The target is a Pseudomonadota protein annotated as a catechol 2,3-dioxygenase-like enzyme of the lactoylglutathione lyase family, and the sequence here may be a single domain of it. The site of interest combines arginines and leucines on strands with neighboring loops.

Target sequence: MLKSLRFGSNDVAKSRAFYDATFAALGVGPSTAPAEYPLILYTLPGGTRFLCGPARDGEVATHANGGTVIFEAPSQEAVTSWHAAGLANGGSDEGAPEPKPQARGAFGAYLRDPDGNKIAAYHGLGMD

Starting binder, a helical miniprotein of 75 residues: SGNYTPKELAEIRFLAILIRAYGPRDAAEALGIPPPEDANDPEALGKEILRRMKEKGLDFDEYFLLLEDYAKANQ

Modelled complex:
């Protein structure tokens, strides 16, 4: 149902380093945007496109207060690797990899990307 | 028509990047522009693409995703 999603970036090279590494941990290929183009592009499982680049109004990009995007991880190990990759590549910690009570014990972790956008990865976030 | 702002000149250069990466045929056909017979001038095609984008009210993200989808369908 969600076709695409766009985050703002104030330094696309930092965002590329962060998202190439963190999406690789989730089994998603590197950005397919041309290297000189000012936007990065990832195709997620299910066909949703994730874009990241300068704010379209030309102002400093900001994160949405109260916004969180959750990515599905194929395993608990992928969640842990995703979190470590983010910390190594300019992200910051917003919640260590562990079972989360707010998610009925699903294994998840939280990061902020280099521009402060809040994201999470979860394994087992579902109905059973 | 021959007077481009500094912003528009930068936009034409970014379109030339997309034209080199995806090819002039796909770049033109994604917007319904006839592919150029002479593919040696990406900036000339970029100017035509920019003009068509303005006519249609498309921004660069919308054109980029259109082009990426069109190129995938042709692989």
């Amino acid at each position: 149902m969600l076709k695409s999603l766009r985050f703002g970036s104030n330094d696309v090279a930092k965002s590329r380093a962060f998202y190439d590494a963190t999406f690789a941990a989730l089994g998603v290929g590197p950005s397919t945007a041309p290297a000189e183009y000012p936007l990065i592009l990832y195709t997620l499982p299910g066909g949703t496109r994730f874009l990241c680049g300068p704010a379209r109004d030309g102002e400093v990009a900001t994160h949405a207060n109260g916004g969180t995007v959750i990515f599905e991880a194929p395993s608990q190990e992928a969640v842990t690797s995703w979190h470590a990759a983010g910390l190594a590549n300019g992200g910051s910690d917003e919640g260590a990899p562990e079972p989360k009570p707010q998610a009925r014990g699903a294994f998840g972790a939280y990061l902020r990307d280099p521009d402060g956008n809040k994201i999470a990865a979860y394994h087992g976030l579902g109905m059973d | 028509s021959g007077n481009y702002t500094p912003k528009e000149l930068a936009e034409i250069r970014f379109l030339a990047i997309l034209i080199r990466a995806y090819g002039p045929r796909d770049a033109a056909e994604a917007l319904g522009i006839p592919p150029p017979e002479d593919a040696n001038d990406p900036e000339a095609l970029g100017k035509e693409i920019l003009r068509r984008m303005k006519e249609k009210g498309l921004d660069f993200d919308e054109y980029f995703l259109l082009l990426e989808d069109y190129a995938k369908a042709n692989q």

The target's strands contribute R6, L41, R49 and L51 to the site, and its loops contribute T32, A33, P34, E36, Y37, P38, L39 and R56. The binder faces them mainly with helices 1 and 4. Each variant is made from, and compared with, the best design so far, called the parent sequence. All structures and outcomes are computed predictions, and real binding may differ.

## Variant 1: I17R, A21Y, D59S

On binder helix 1, I17 rests against target E36 and A21 against target P34. In a binder loop, D59 forms a salt bridge with target R56.

Bottom line on these substitutions: much poorer predicted binding. No reliable pose emerges. Crowding from the larger side chains or loss of the charge pair could be responsible, but their effects cannot be separated here.

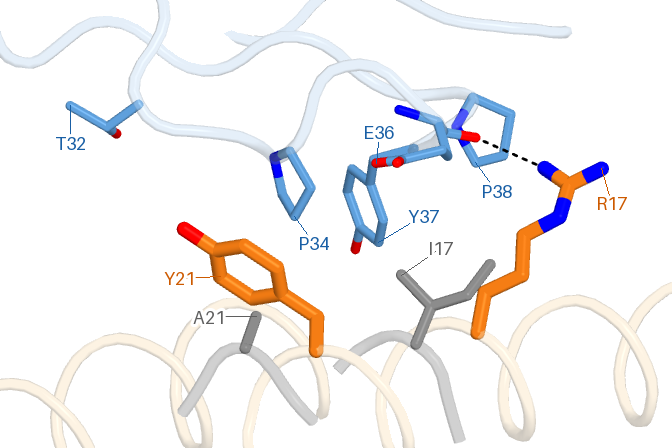
I17R and A21Y near target P34, E36 and Y37, with old side chains in gray, new ones in orange and target residues in blue. The close-ups each come from a single predicted structure, whose polar contacts are dashed; the discussion ignores those that don't recur across predictions.

## Variant 2: E68H

E68, on binder helix 4, touches target L41 and pairs with the positive charge of target R49.

The predicted call on E68H: better. H68 gives up the salt bridge, keeps L41 and adds target T32. A ring may fit this junction of strand and loop well enough to outweigh the charge pair, since salt bridges exposed to water often contribute little. E68H is carried forward.

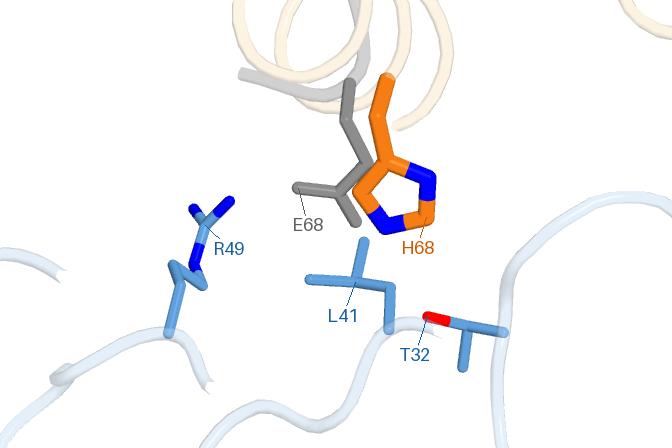
E68H with target T32, L41 and R49.

## Variant 3: F14N

F14, on binder helix 1, lies against target P38. Asparagine replaces its aromatic ring with a small polar amide.

Next to the parent sequence, the F14N variant is predicted to bind far better. N14 still meets P38, while binder F64 loses a contact with target L51. These contacts do not explain the gain, though the phenyl ring may be too bulky beside the loop. F14N joins E68H in the parent sequence.

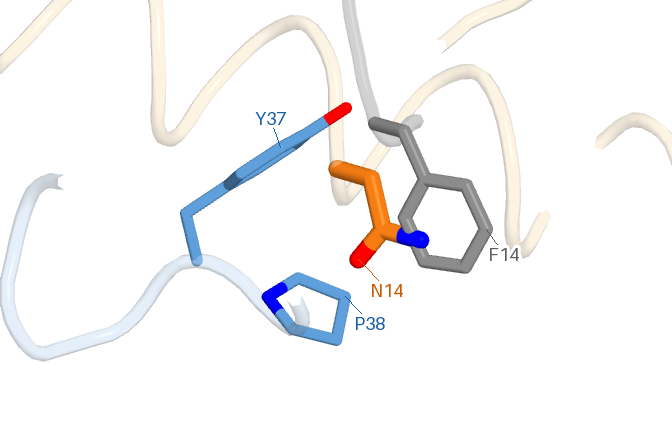
F14N beside target Y37 and P38.

## Variant 4: L18M, L65I, D69W

L18, on binder helix 1, touches target Y37. On helix 4, L65 sits against target L41 and L51, and D69 forms a salt bridge with target R49.

If these substitutions are made, binding is likely to be far poorer. The binder can no longer be placed with confidence. Reshaping hydrophobic side chains while trading an acid for a large ring may disrupt the fit, but no single change can be blamed.

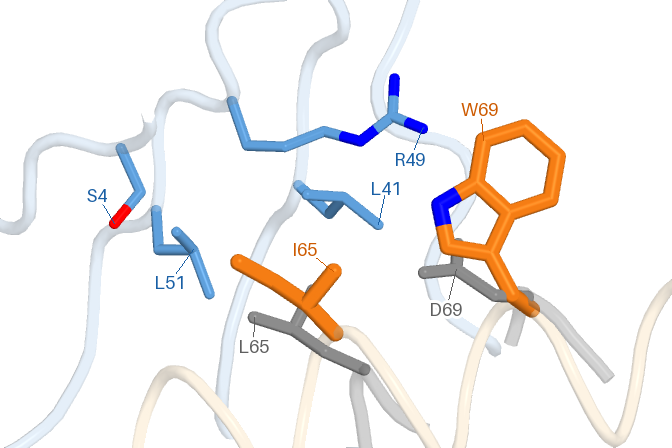
L65I and D69W with target L41, R49 and L51.

## Variant 5: Y22F, P24A, P35D

Y22, on binder helix 1, leans on target P34. Binder P24, in helix 2, and P35, in a loop, make no consistent target contact.

With these changes, no net effect on binding is expected. F22 keeps the P34 contact, and A24 and D35 still do not engage the target. The tyrosine hydroxyl and both binder prolines appear dispensable, unless opposing effects cancel. The parent sequence stays.

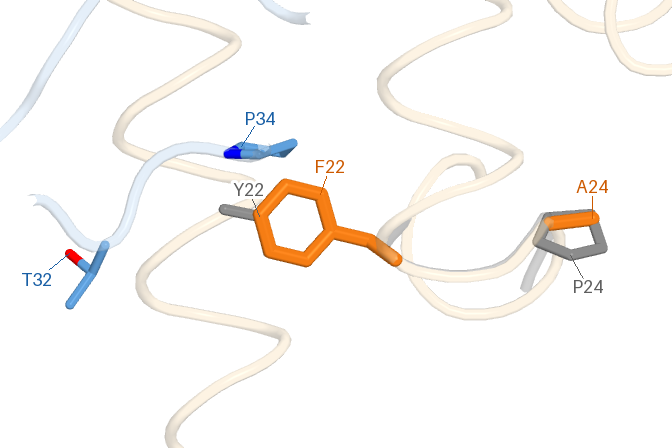
Y22F and P24A, shown with target T32 and P34.

## Variant 6: I17L

Binder I17 now touches target E36 and Y37. Leucine is the same size but branches one carbon farther from the backbone.

Bottom line on I17L: much weaker predicted binding. L17 meets target Y37 and P38, leaving E36. Binder A21, F60 and D61 gain contacts with target E36, Y37 and L51 respectively, but binder N14 loses P38 and D61 loses its salt bridge to target R56. Isoleucine's shape seems to help seat the binder, with consequences as far away as helix 4.

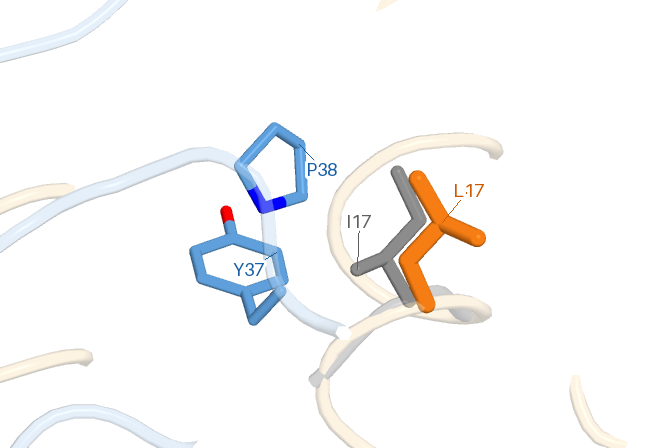
I17L near target Y37 and P38, with the old binder laid onto the new pose.

## Variant 7: D61K

D61, on binder helix 4, lies against target R6 and R56 and forms salt bridges with them. Lysine reverses its charge.

Next to the parent sequence, D61K is expected to bind far worse. The prediction settles on no dependable arrangement. The likely reason is electrostatic: a positive side chain beside these arginines replaces attraction with repulsion.

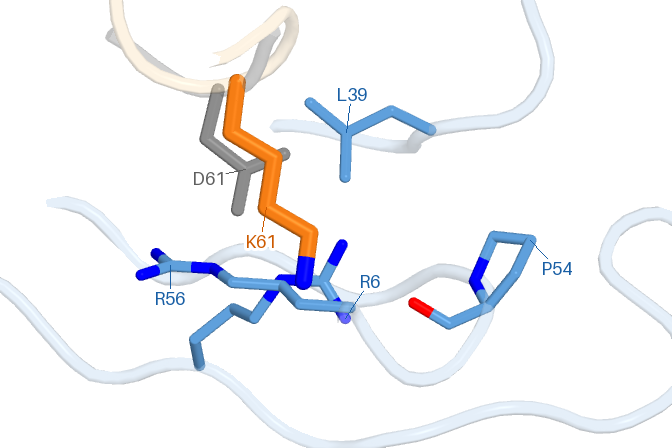
D61K laid onto the earlier design's pose, with target R6, L39 and R56.

## Variant 8: Y22S, F64W, D69G

Binder Y22 touches target P34, and binder D69 pairs with target R49. F64, on helix 4, nestles among target A33, P34, Y37, L39 and L41.

If all three substitutions are made, binding is likely to be much poorer. The pose becomes uncertain. Serine offers less surface, tryptophan may overfill its space, and glycine removes a charge and tends to destabilize helices. Any of these could contribute.

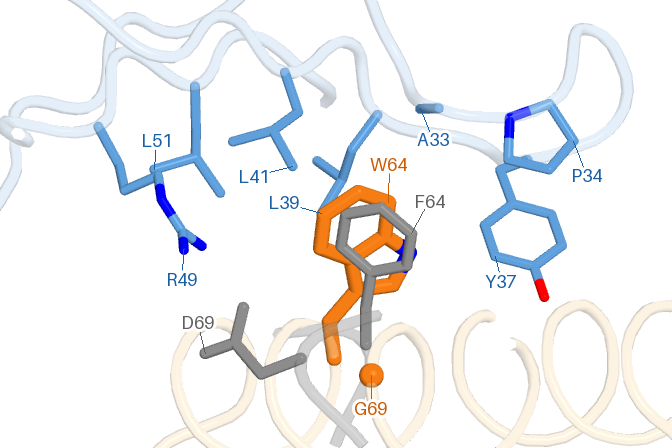
F64W and D69G with target P34, Y37, L39, L41 and R49.

## Variant 9: Y22I

Binder Y22 sets its aromatic side chain against target P34. Isoleucine is also hydrophobic, but shorter and branched.

What follows from Y22I is a large predicted impairment. I22 still touches P34, while across the interface binder D61 loses its close packing with target R56. A subtle change in seating is possible in this parent sequence, but the contacts do not account for so large a drop.

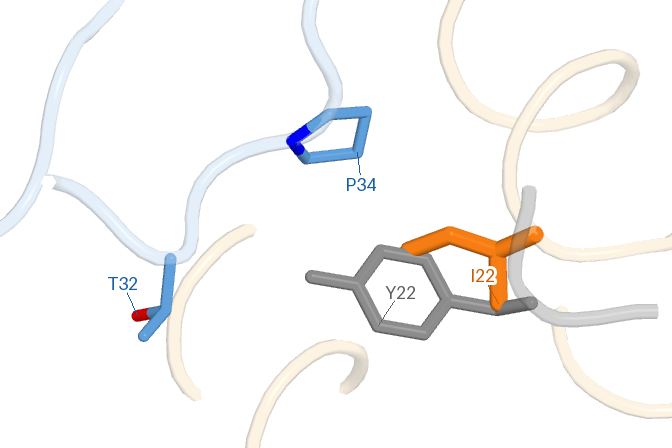
Y22I beside target T32 and P34.

## Variant 10: I17R

Binder I17, which contacts target E36 and Y37, again becomes arginine, this time alone.

Bottom line on I17R: far poorer binding is predicted. R17 forms no salt bridge with E36 and lies against target Y37 and P38. As with leucine, binder N14 loses P38 and binder D61 loses target R56, although here binder F64 gains target L51. Such different replacements causing similar losses suggests that shape matters most at position 17.

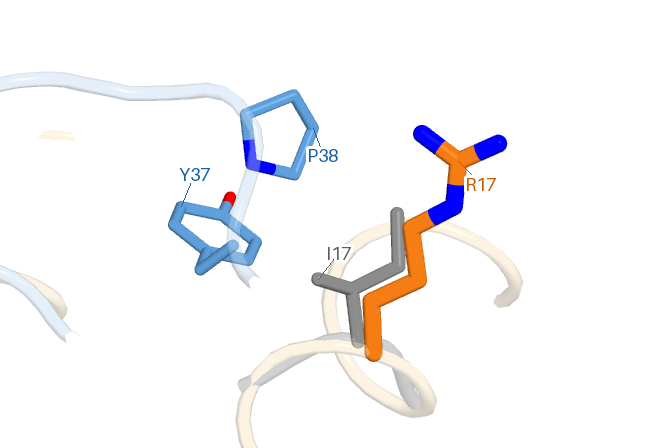
I17R near target Y37 and P38, with the old binder superimposed on the new pose.

## Variant 11: F64E

Binder F64 occupies the largely nonpolar pocket formed by target A33, P34, Y37, L39 and L41. Glutamate introduces a negative charge.

The predicted call on F64E: far worse. The pose shifts, and E64 forms salt bridges with target R6 and R56, while touching and hydrogen bonding to Y37. Other contacts appear, but binder N14, I17 and D59 lose target P38, E36 and R56 respectively. New polar bonds apparently cannot repay the loss of a filled hydrophobic pocket.

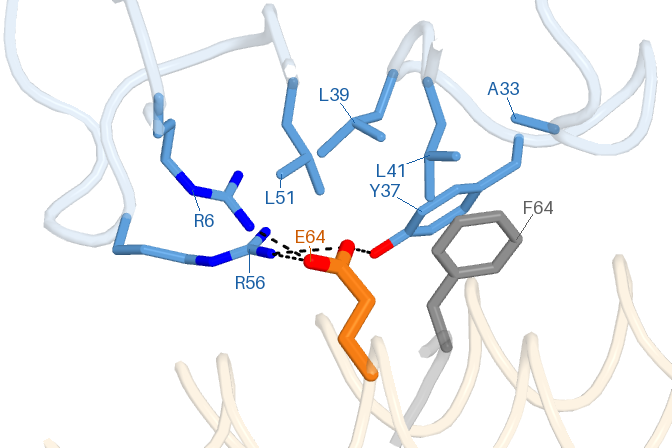
F64E with target R6, Y37, L39, L41 and R56.

## Variant 12: F64Y

This substitution adds a hydroxyl to the ring of binder F64, in the same pocket between the target loop and L41.

Next to the parent sequence, the F64Y variant is modelled as binding much worse. Y64 touches the same residues, but binder H68 loses a hydrogen bond to target T32. The hydroxyl may be costly to bury or may nudge the loop, so an unchanged set of neighbors need not mean an equally good fit.

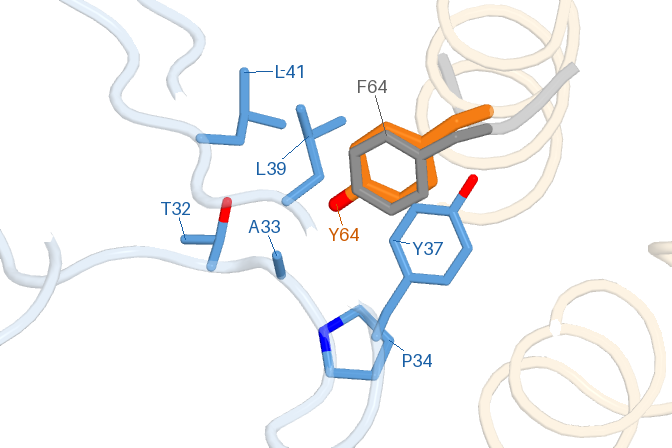
F64Y among target T32, A33, P34, Y37, L39 and L41.

## Variant 13: L18I

Binder L18 rests on target Y37. Isoleucine moves its branch point closer to the backbone of helix 1.

If L18I is made, binding is likely to be far poorer. I18 still touches Y37, so the contacts offer no explanation. Branching near the backbone suits helices less well and may present a less complementary surface to the tyrosine.

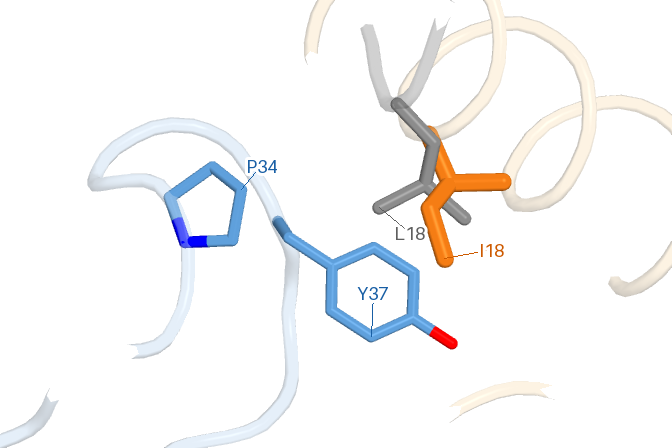
L18I with target P34 and Y37.

## Variant 14: A10E, N14L, F60M

On binder helix 1, A10 has no persistent target contact and N14 touches target P38. On helix 4, F60 only grazes target Y37.

What follows from these substitutions is a predicted enhancement of binding. L14 reaches both Y37 and P38, M60 settles against Y37, and E10 finds no steady partner. Fuller hydrophobic coverage of Y37 is a plausible reason, though this variant isolates none of the changes. All three enter the parent sequence.

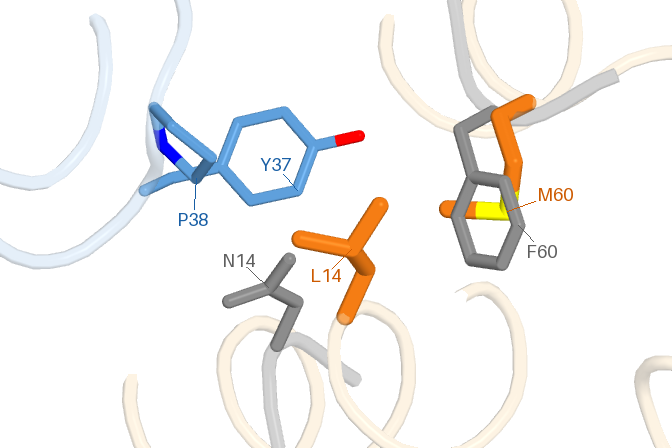
N14L and F60M around target Y37 and P38.

## Variant 15: F64Q

Binder F64 still contacts target A33, P34, Y37, L39 and L41. Glutamine is polar but uncharged.

Bottom line on F64Q: much poorer computed binding. Q64 keeps Y37 and L39 and hydrogen bonds to the L39 backbone, but leaves the rest of the pocket. Binder M60 loses Y37, while binder L65 gains target R49. As with glutamate, a polar bond seems a poor exchange for the ring's broad nonpolar surface.

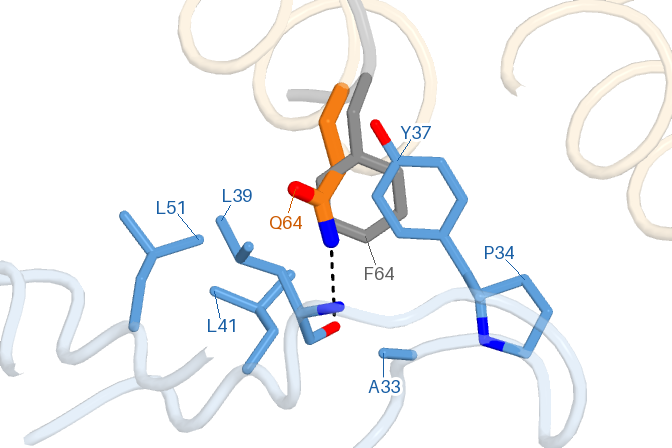
F64Q with target A33, P34, Y37, L39 and L41.

## Variant 16: L14N

Binder L14, which touches target Y37 and P38, returns to asparagine.

The predicted call on L14N: no real difference. N14 keeps only P38, so leucine's extra contact appears to add little. The gain in variant 14 therefore probably comes from A10E, F60M or both. The parent sequence retains L14.

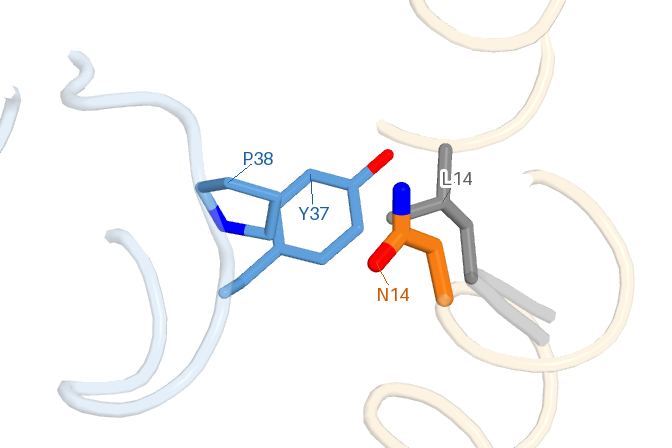
L14N beside target Y37 and P38.

## Variant 17: Y22I

Binder Y22, still against target P34, again becomes isoleucine, now in a parent sequence carrying E10, L14 and M60.

Next to this parent sequence, the variant is predicted to bind about equally well. I22 keeps the P34 contact. The same substitution is very costly in variant 9, so its effect seems to depend on the rest of the binder, perhaps because a better seated interface can absorb it. Y22 stays.

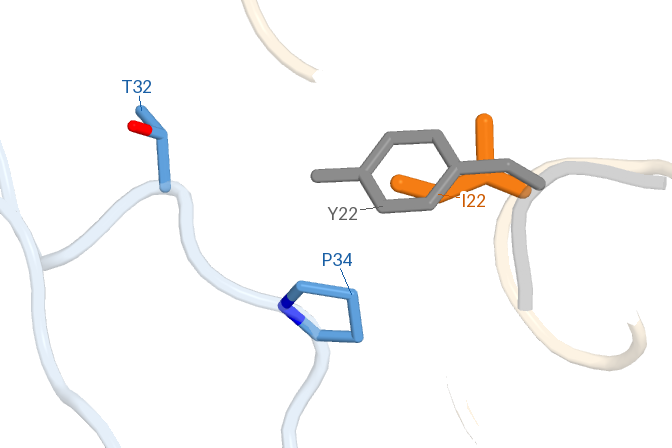
Y22I with target T32 and P34.

## Variant 18: R52Y

R52 sits on binder helix 3 and has no stable contact with the target.

If R52Y is made, binding is likely to be comparable. Y52 does not engage the target either, which probably explains why exchanging a charge for a ring matters so little. The substitution is not kept.

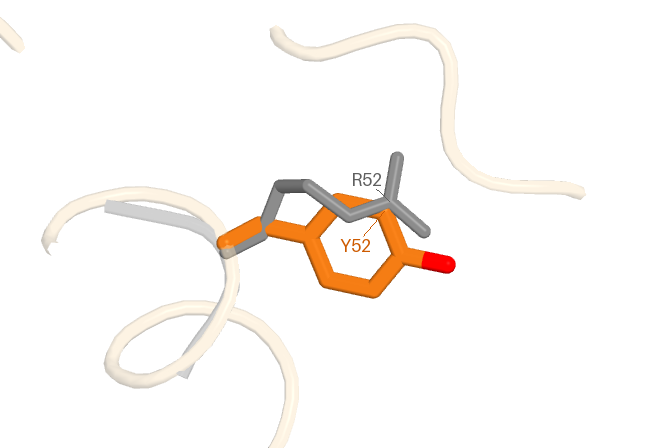
R52Y on the binder, with no target residue close enough to draw.

## The best design and what the target favors

The best design is variant 14, which carries A10E, F14L, F60M and E68H relative to the start. It is predicted to bind far better than the starting binder, and its interface is modelled with confidence.

Final sequence: SGNYTPKELEEIRLLAILIRAYGPRDAAEALGIPPPEDANDPEALGKEILRRMKEKGLDMDEYFLLLHDYAKANQ

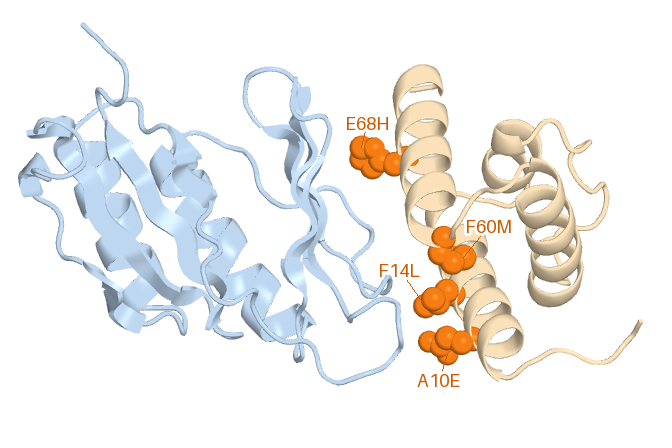
The whole final complex, with the target in pale blue, the binder in pale orange and side chains that differ from the start as orange spheres.

The predictions favor a closely fitted hydrophobic center. Binder position 64 calls for phenylalanine in the pocket of target A33, P34, Y37, L39 and L41, where glutamate, glutamine and even tyrosine fare far worse. Helix 1 is best served by isoleucine at 17, against target E36 and Y37, and leucine at 18, against Y37.

Around this center, they favor acids facing the target's arginines, most clearly binder D61 beside R6 and R56. Binder D59 and D69 pair with target R56 and R49, while binder A21 and L65 supply nonpolar contacts, but none of these is changed alone, so their individual worth is uncertain.

Elsewhere, histidine is preferred to glutamate at binder position 68, near target T32 and L41. Position 14 does well with leucine or asparagine in place of phenylalanine. Methionine at 60 is a reasonable partner for target Y37, although its effect is not separated from that of E10. An aromatic residue at 22 is the safer choice against target P34, since isoleucine is tolerated in only one of the backgrounds tried.

The predictions argue against putting a positive charge at binder position 17 or 61, adding polarity at 64, and treating leucine and isoleucine as interchangeable at 17 and 18.